# Nanobody substitutions at the interface with a YfcL family protein

The target is a YfcL family protein.

Target sequence: MLSEYESYLLDKIDSRVEHATDDELFAGGYLQGHITLAIAELEQENNMQLEALRARVEESIKKAIKAGELSPPDQVLVLSTWNDLVNSIN

Starting nanobody, numbered sequentially along the chain: QVQLQESGGGLVQPGGSLRLSCAASGFTGPPIEESWVRQAPGEGREWVSVIYNKSGLKYYVDSVKGRFTIARDNVKNTLYLLMDSLKSDDTAVYYCAKEVQLSPYEFYMYWGQGTQVTVSS

Predicted complex (target, then binder):
Amino acid sequence: MLSEYESYLLDKIDSRVEHATDDELFAGGYLQGHITLAIAELEQENNMQLEALRARVEESIKKAIKAGELSPPDQVLVLSTWNDLVNSIN
Amino acid sequence: QVQLQESGGGLVQPGGSLRLSCAASGFTGPPIEESWVRQAPGEGREWVSVIYNKSGLKYYVDSVKGRFTIARDNVKNTLYLLMDSLKSDDTAVYYCAKEVQLSPYEFYMYWGQGTQVTVSS
Repeated sequence: MLSEYESYLLDKIDSRVEHATDDELFAGGYLQGHITLAIAELEQENNMQLEALRARVEESIKKAIKAGELSPPDQVLVLSTWNDLVNSIN
Repeated sequence: QVQLQESGGGLVQPGGSLRLSCAASGFTGPPIEESWVRQAPGEGREWVSVIYNKSGLKYYVDSVKGRFTIARDNVKNTLYLLMDSLKSDDTAVYYCAKEVQLSPYEFYMYWGQGTQVTVSS
């Protein structure tokens, strides 16, 4: 279920907060918004695949980058943090 | 009410120097990230330099490395961009931007009004 992936990912992000640098704290919070939105959309589409979650979050981040919402160092940090998080599933 | 005001722009010859300043007021806490962003006519925004306030880490776009320095005066609550060896390609409106954390997972970026830098040959 996507809700189990969401709970895992958000718990993983929350576990980092107490000792996070300001850039790590930003990346975690930023990703939480994208993850939550992506999961809500996929549940409306009845698509429960992990691969769909990975793609939807990447698409959402890429749209934000094209809109100029992230500085270059934030882009690298957000994408690397997302890859670490989603790859830790399994 | 948050206010950001840039100053220090102007007309300069190639090879010249300028110091841009960004004065800030109305913040309830220190920003997590502060930036200079420039936009030339007909161009998209380009992130020139970033400083993370807690770590002190700095970023510079490749085209300005070795020529520009980002610095912060915490006492005056002022962000600076020291610009040396200016080139015509540096001509743009320069904005300061400051990102704050509103809650554990909510972030917002405030922008200044911009200051014009013109490097004319």

Every structure and outcome here is a computed view of the interface, and none is a laboratory measurement.

## CDR3 against target F26 and G29

Step 1 is F107Y in the binder's CDR3, where the phenylalanine rests against target F26 and G29. F107Y makes predicted binding no different, so the starting sequence remains the working design. Tyrosine meets the same residues, which suggests that the ring does the work and the hydroxyl adds little.

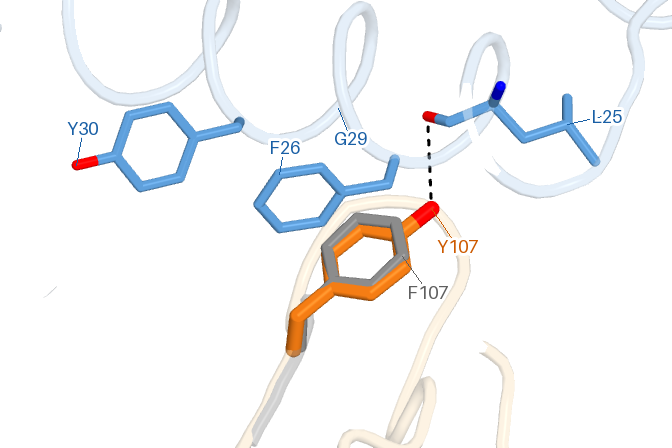
F107Y is shown with the old side chain in gray, the new one in orange, and target L25, F26, G29 and Y30 in blue. In every panel, a dashed line is a polar contact in that particular model; the text follows the consensus of the predictions, so the two can differ.

Step 2 is Y105H+F107K. Binder Y105 hydrogen-bonds to target D14 and lies against G29 and Q32, while binder F107 covers target F26 and G29. In this variant, predicted recognition of the target is poorer than in the working design. The binder can no longer be placed with confidence. Trading a ring for a charged chain beside F26 may be costly, but this step cannot separate the two substitutions.

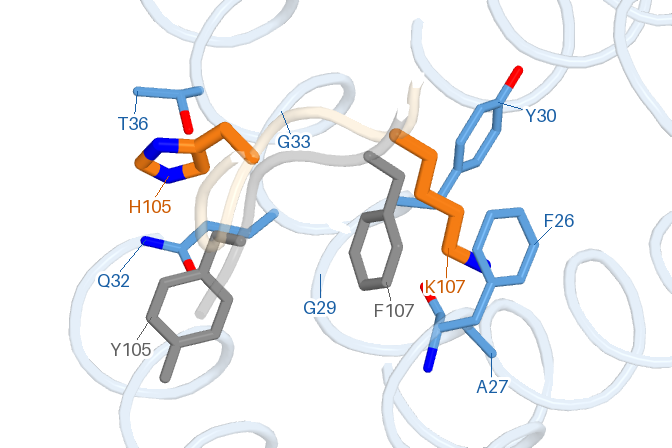
Y105H+F107K is overlaid on the earlier design's pose, near target F26, G29 and Q32.

Step 3, Y105F, removes the hydroxyl from the tyrosine that bonds to target D14. The computed call for Y105F is that binding is flat, and the working design keeps Y105. The ring still touches target G29 and Q32, so the lost hydrogen bond appears dispensable.

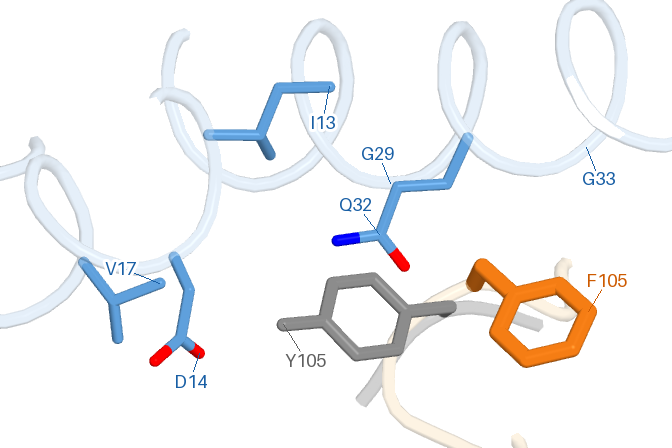
Y105F is shown with target D14, G29 and Q32.

## Contacts across the three CDRs

Step 4 is E33T+S55N. In CDR1, E33 hydrogen-bonds to target S71 and sits near the like charge of D74; in CDR2, S55 only grazes target D22. Predicted affinity after E33T+S55N is reduced, and the pair is dropped. With no reliable binding geometry, the contacts cannot show which substitution is responsible.

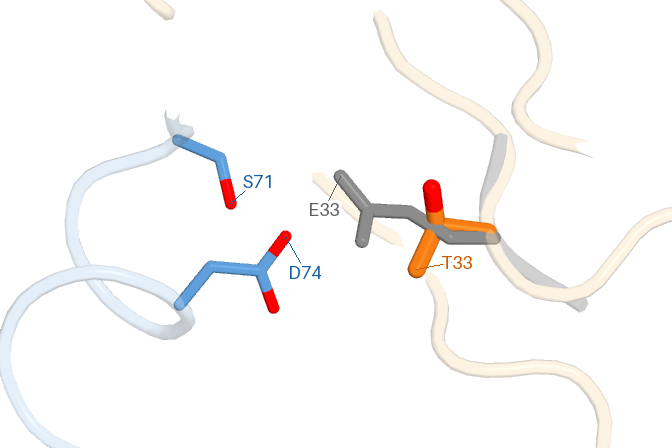
E33T is overlaid on the earlier design's pose, beside target S71 and D74.

Step 5 is V50N+Q101Y. Binder V50 in CDR2 leans on target P73, and binder Q101 in CDR3 brushes target L25. The binder is modified through this pair, and its expected affinity falls, so neither is kept. Its position on the target becomes uncertain. Polar asparagine may suit the proline ring poorly, or tyrosine may be too bulky, but neither is tested alone.

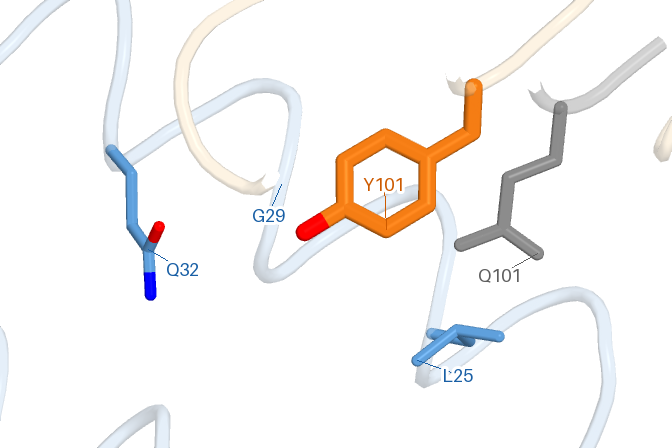
Q101Y is shown with target L25, G29 and Q32.

Step 6, E33K+F107Y, reverses the binder's charge beside target S71 and D74 and alters the ring against target F26 and G29. The pair likely makes a looser binder than the working design, as modelled, and yields no dependable pose. Since F107Y alone is neutral, E33K is the probable cause. A positive charge near D74 apparently does not guarantee a useful pairing.

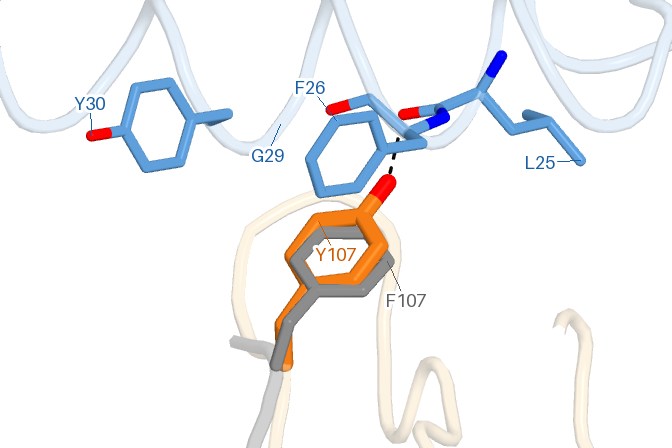
F107Y is shown among target L25, F26, G29 and Y30.

Step 7, P104H, replaces a CDR3 proline that has only glancing contact with target G29. P104H makes predicted binding weaker, and proline stays. The variant's placement is unresolved, so contacts do not explain the loss. Proline restricts the backbone and may hold the loop in a useful shape.

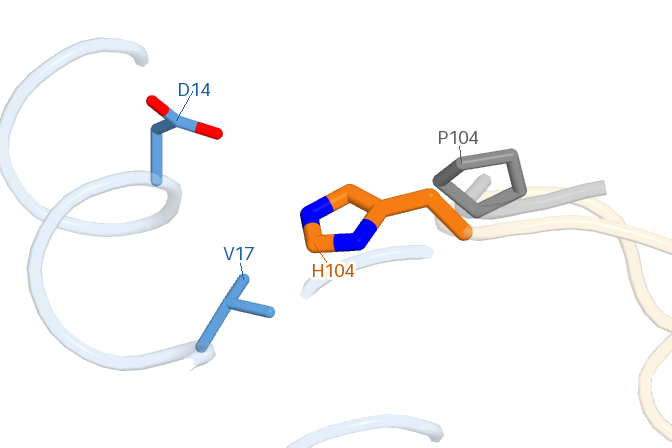
P104H is shown with target D14 and V17.

Step 8 is Y105F+F107A, changing the binder tyrosine that meets target D14, G29 and Q32 and the phenylalanine over target F26 and G29. In this variant, modelled recognition is poorer than in the working design. No trustworthy arrangement of the complex emerges. Because Y105F alone is tolerated, the loss points to F107A, whose methyl group probably cannot cover F26 as a ring does.

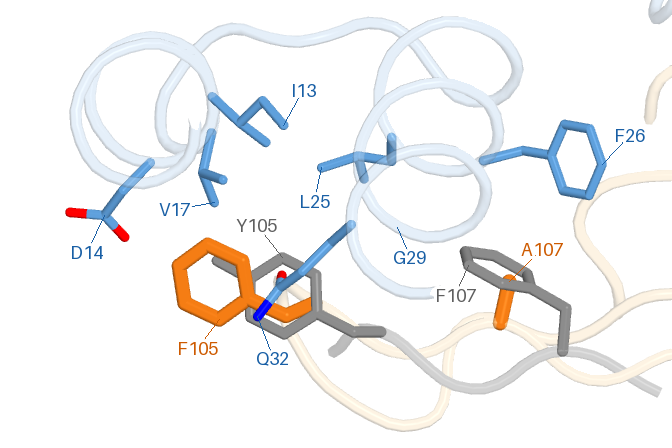
Y105F+F107A is shown with target D14, L25, F26, G29 and Q32.

Step 9, Y105N, puts a small amide in place of the tyrosine touching target D14, G29 and Q32. The prediction for Y105N is that binding is flat, so the working design is still the starting sequence. Asparagine retains only the Q32 contact, suggesting that this design depends little on a ring at binder position 105.

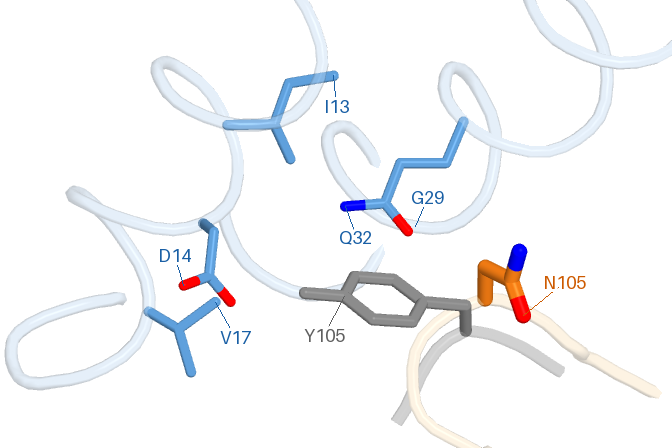
Y105N is shown beside target D14, G29 and Q32.

## Target F26 and the nearby aspartates

Step 10 is E99R in CDR3, where the glutamate lies against target F26 and close to negatively charged D74. Predicted affinity after E99R is greatly improved, and the variant becomes the working design. Arginine keeps the F26 contact, forms a salt bridge with target D74 and hydrogen-bonds to the backbone of target E69. Turning repulsion into attraction plausibly outweighs the losses elsewhere: binder E33 gives up its bond to target S71, and binder V50 no longer rests on target P73.

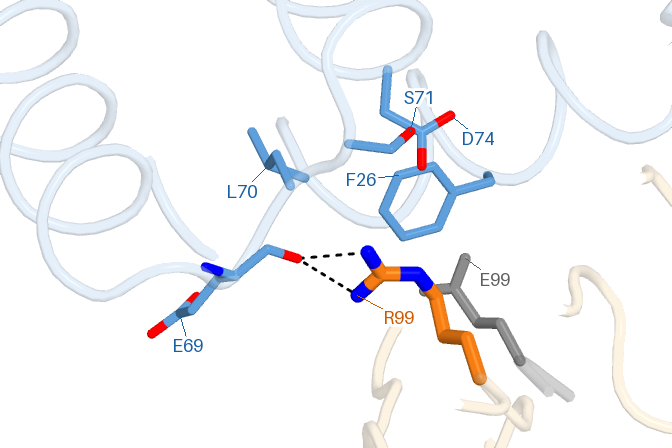
E99R is shown with target F26, E69 and D74.

Step 11 is I32F in CDR1, where the isoleucine touches target F26. With the binder modified through I32F, its computed affinity rises, and F32 joins R99 in the working design. The ring spans target D22, D23 and F26, and this broader coverage probably helps.

Other contacts shift too. Binder Y52 gains a hydrogen bond to target S71 but leaves D23, and binder Y105 bonds to the backbone of target I13. Binder K54 gains a salt bridge with target D22, while backbone hydrogen bonds linking K54 and S55 to that aspartate disappear.

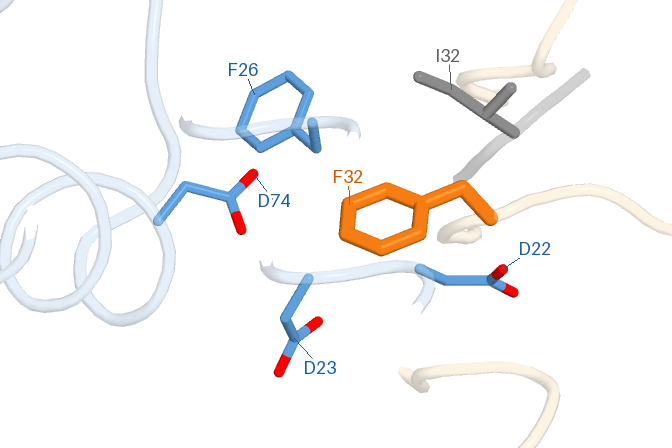
I32F is shown with target D22, D23, F26 and D74.

Step 12, F32S, exchanges the ring over target D22, D23 and F26 for a small polar side chain. F32S is predicted to make a far looser binder than the working design, so F32 stays. Serine hardly reaches D22, and binder R99 and Y105 lose their bonds to the target backbone. Target D23 picks up contact with binder Y52 and a salt bridge with R99, but these apparently cannot replace the hydrophobic cover on F26.

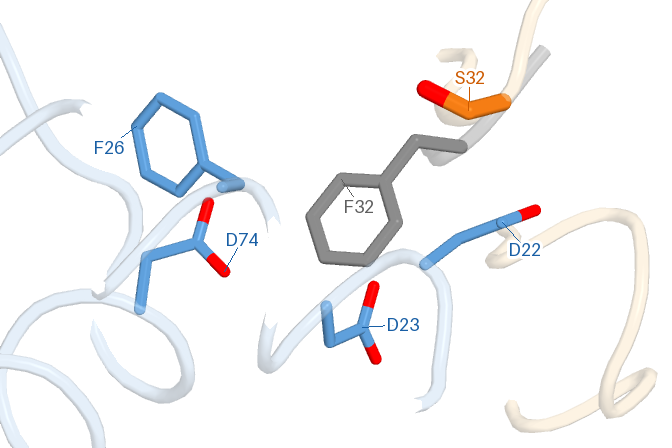
F32S is shown beside target D22, D23, F26 and D74.

## Facing target S71 and D74

Step 13 is V50K, at a binder valine that now only skims target S71. V50K makes predicted binding much weaker and is not kept. Lysine lies against S71, hydrogen-bonds to it and forms a salt bridge with target D74. However, binder Y52 loses its S71 bond and P73 contact while gaining contacts with target D22 and D23, and binder F32 loses D23. The lysine seems to win its own contacts by disturbing its neighbours.

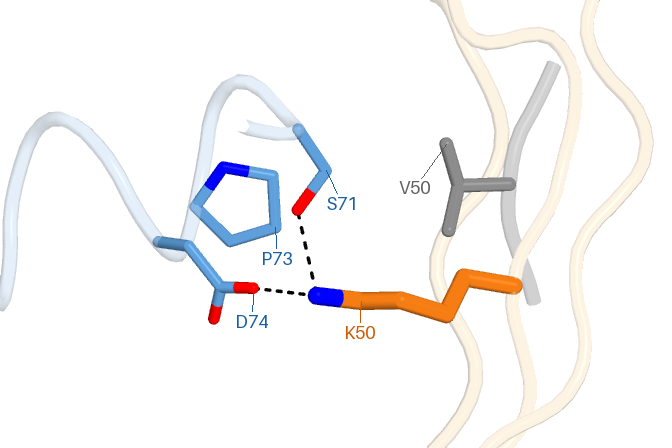
V50K is shown with target S71, P73 and D74.

Step 14, E33A, removes the binder carboxylate that still sits near target D74. In the E33A variant, expected recognition is poorer than in the working design. Alanine makes no lasting target contact. Binder Y52 packs less against target D74, binder Y105 trades target L25 for Q32, and binder W47 gains a bond to the backbone of target G68. Despite its charge, E33 may help position the surrounding side chains.

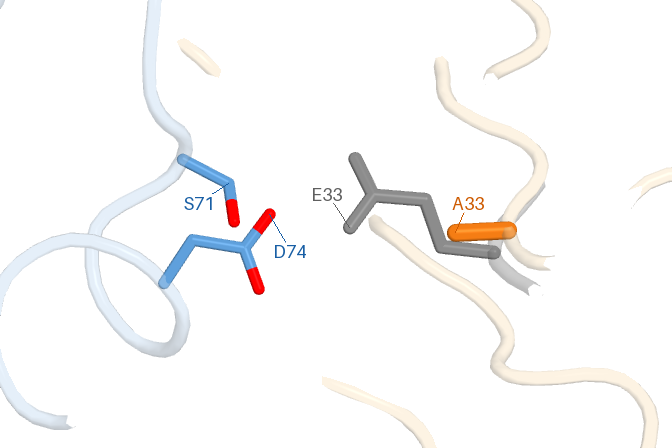
E33A is shown with target S71 and D74.

Step 15, E33H, replaces the same glutamate near target D74 with histidine. The modelled call for E33H is that binding is flat, and E33 is retained. Histidine hydrogen-bonds to D74, which may just offset whatever support the glutamate provides.

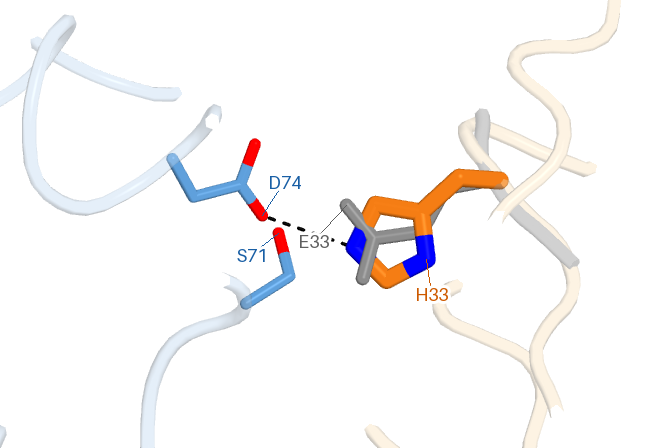
E33H is shown beside target S71 and D74.

Step 16, E33Y, swaps that glutamate beside target D74 for tyrosine. Predicted affinity after E33Y is sharply reduced, and the working design stands. The variant has no well-defined placement from which to read contacts. One possibility is that the larger ring does not fit where histidine does.

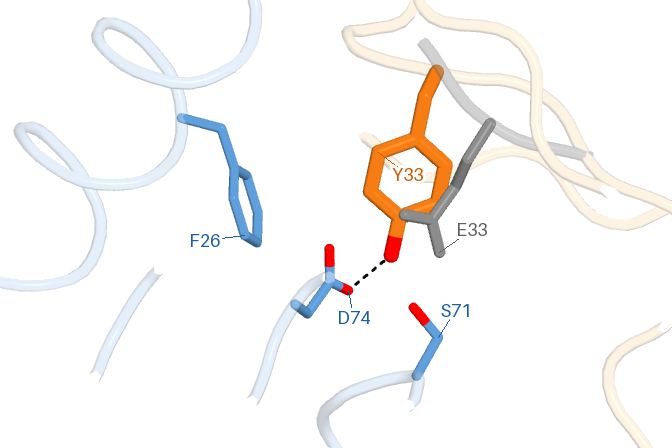
E33Y is shown with target F26, S71 and D74.

## CDR1 and the CDR3 contact with target I13 and V17

Step 17 is P31T+Y105F. Binder P31 has no consistent target contact, while binder Y105 now bonds to the backbone of target I13 and nestles against I13, V17, L25, G28 and G29. Modified through this pair, the binder rises in predicted affinity, and both substitutions enter the working design. T31 also stays clear of the target. F105 lacks the hydrogen bond but keeps the packing and adds target D14.

Phenylalanine may suit this largely nonpolar patch, or threonine may change how CDR1 bends. Y105F is neutral in the starting design and neither substitution is tested alone here, so the credit cannot be assigned.

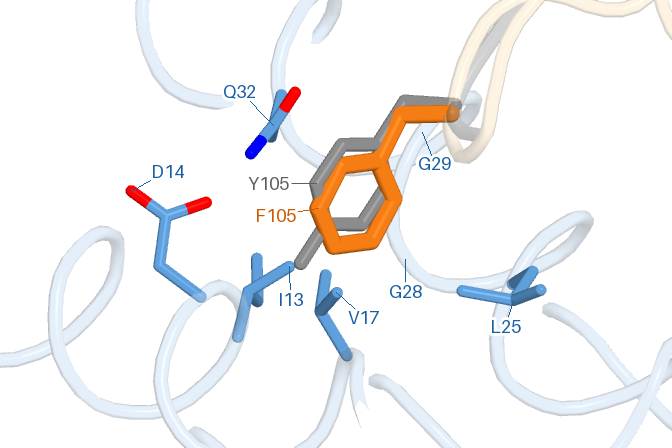
Y105F is shown with target I13, D14, V17, L25, G28 and G29.

## What the target wants from a binder

The best design overall carries P31T+I32F+E99R+Y105F. Its interface is modelled with confidence, and it is predicted to bind far better than the starting nanobody.

Final sequence: QVQLQESGGGLVQPGGSLRLSCAASGFTGPTFEESWVRQAPGEGREWVSVIYNKSGLKYYVDSVKGRFTIARDNVKNTLYLLMDSLKSDDTAVYYCAKRVQLSPFEFYMYWGQGTQVTVSS

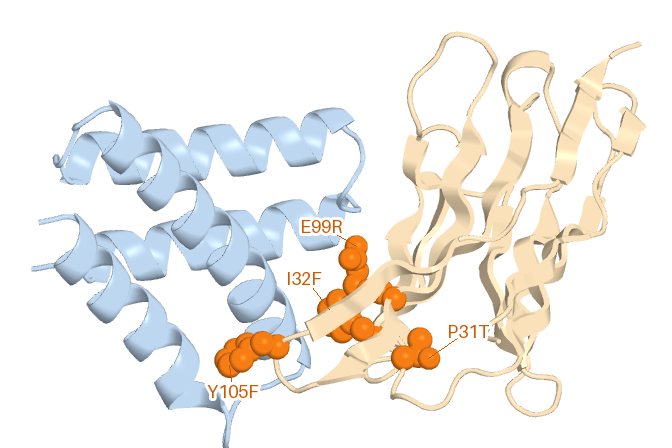
The whole final complex is shown with the target in pale blue, the binder in pale orange, and side chains that differ from the start as orange spheres.

The predictions favor aromatic side chains around target F26: phenylalanine at binder position 32, and phenylalanine or tyrosine at 107. They strongly favor arginine over glutamate at 99, near target D74. In the final complex, R99 touches target F26 and bonds to the E69 backbone, although its earlier salt bridge is no longer seen. Position 105 is tolerant in the starting design, and in the best design its phenylalanine covers the patch around target I13, V17 and L25. Binder W47, Y52 and Y59, never substituted, hold the target stretch from L70 to D74.

At binder position 33, the predictions favor glutamate or histidine over alanine, tyrosine and probably lysine. They also argue against serine at 32, histidine in place of P104 and, less directly, removing the ring at 107. A positive charge near target D74 depends on its placement: lysine at 50 forms the salt bridge, yet predicted binding is much weaker.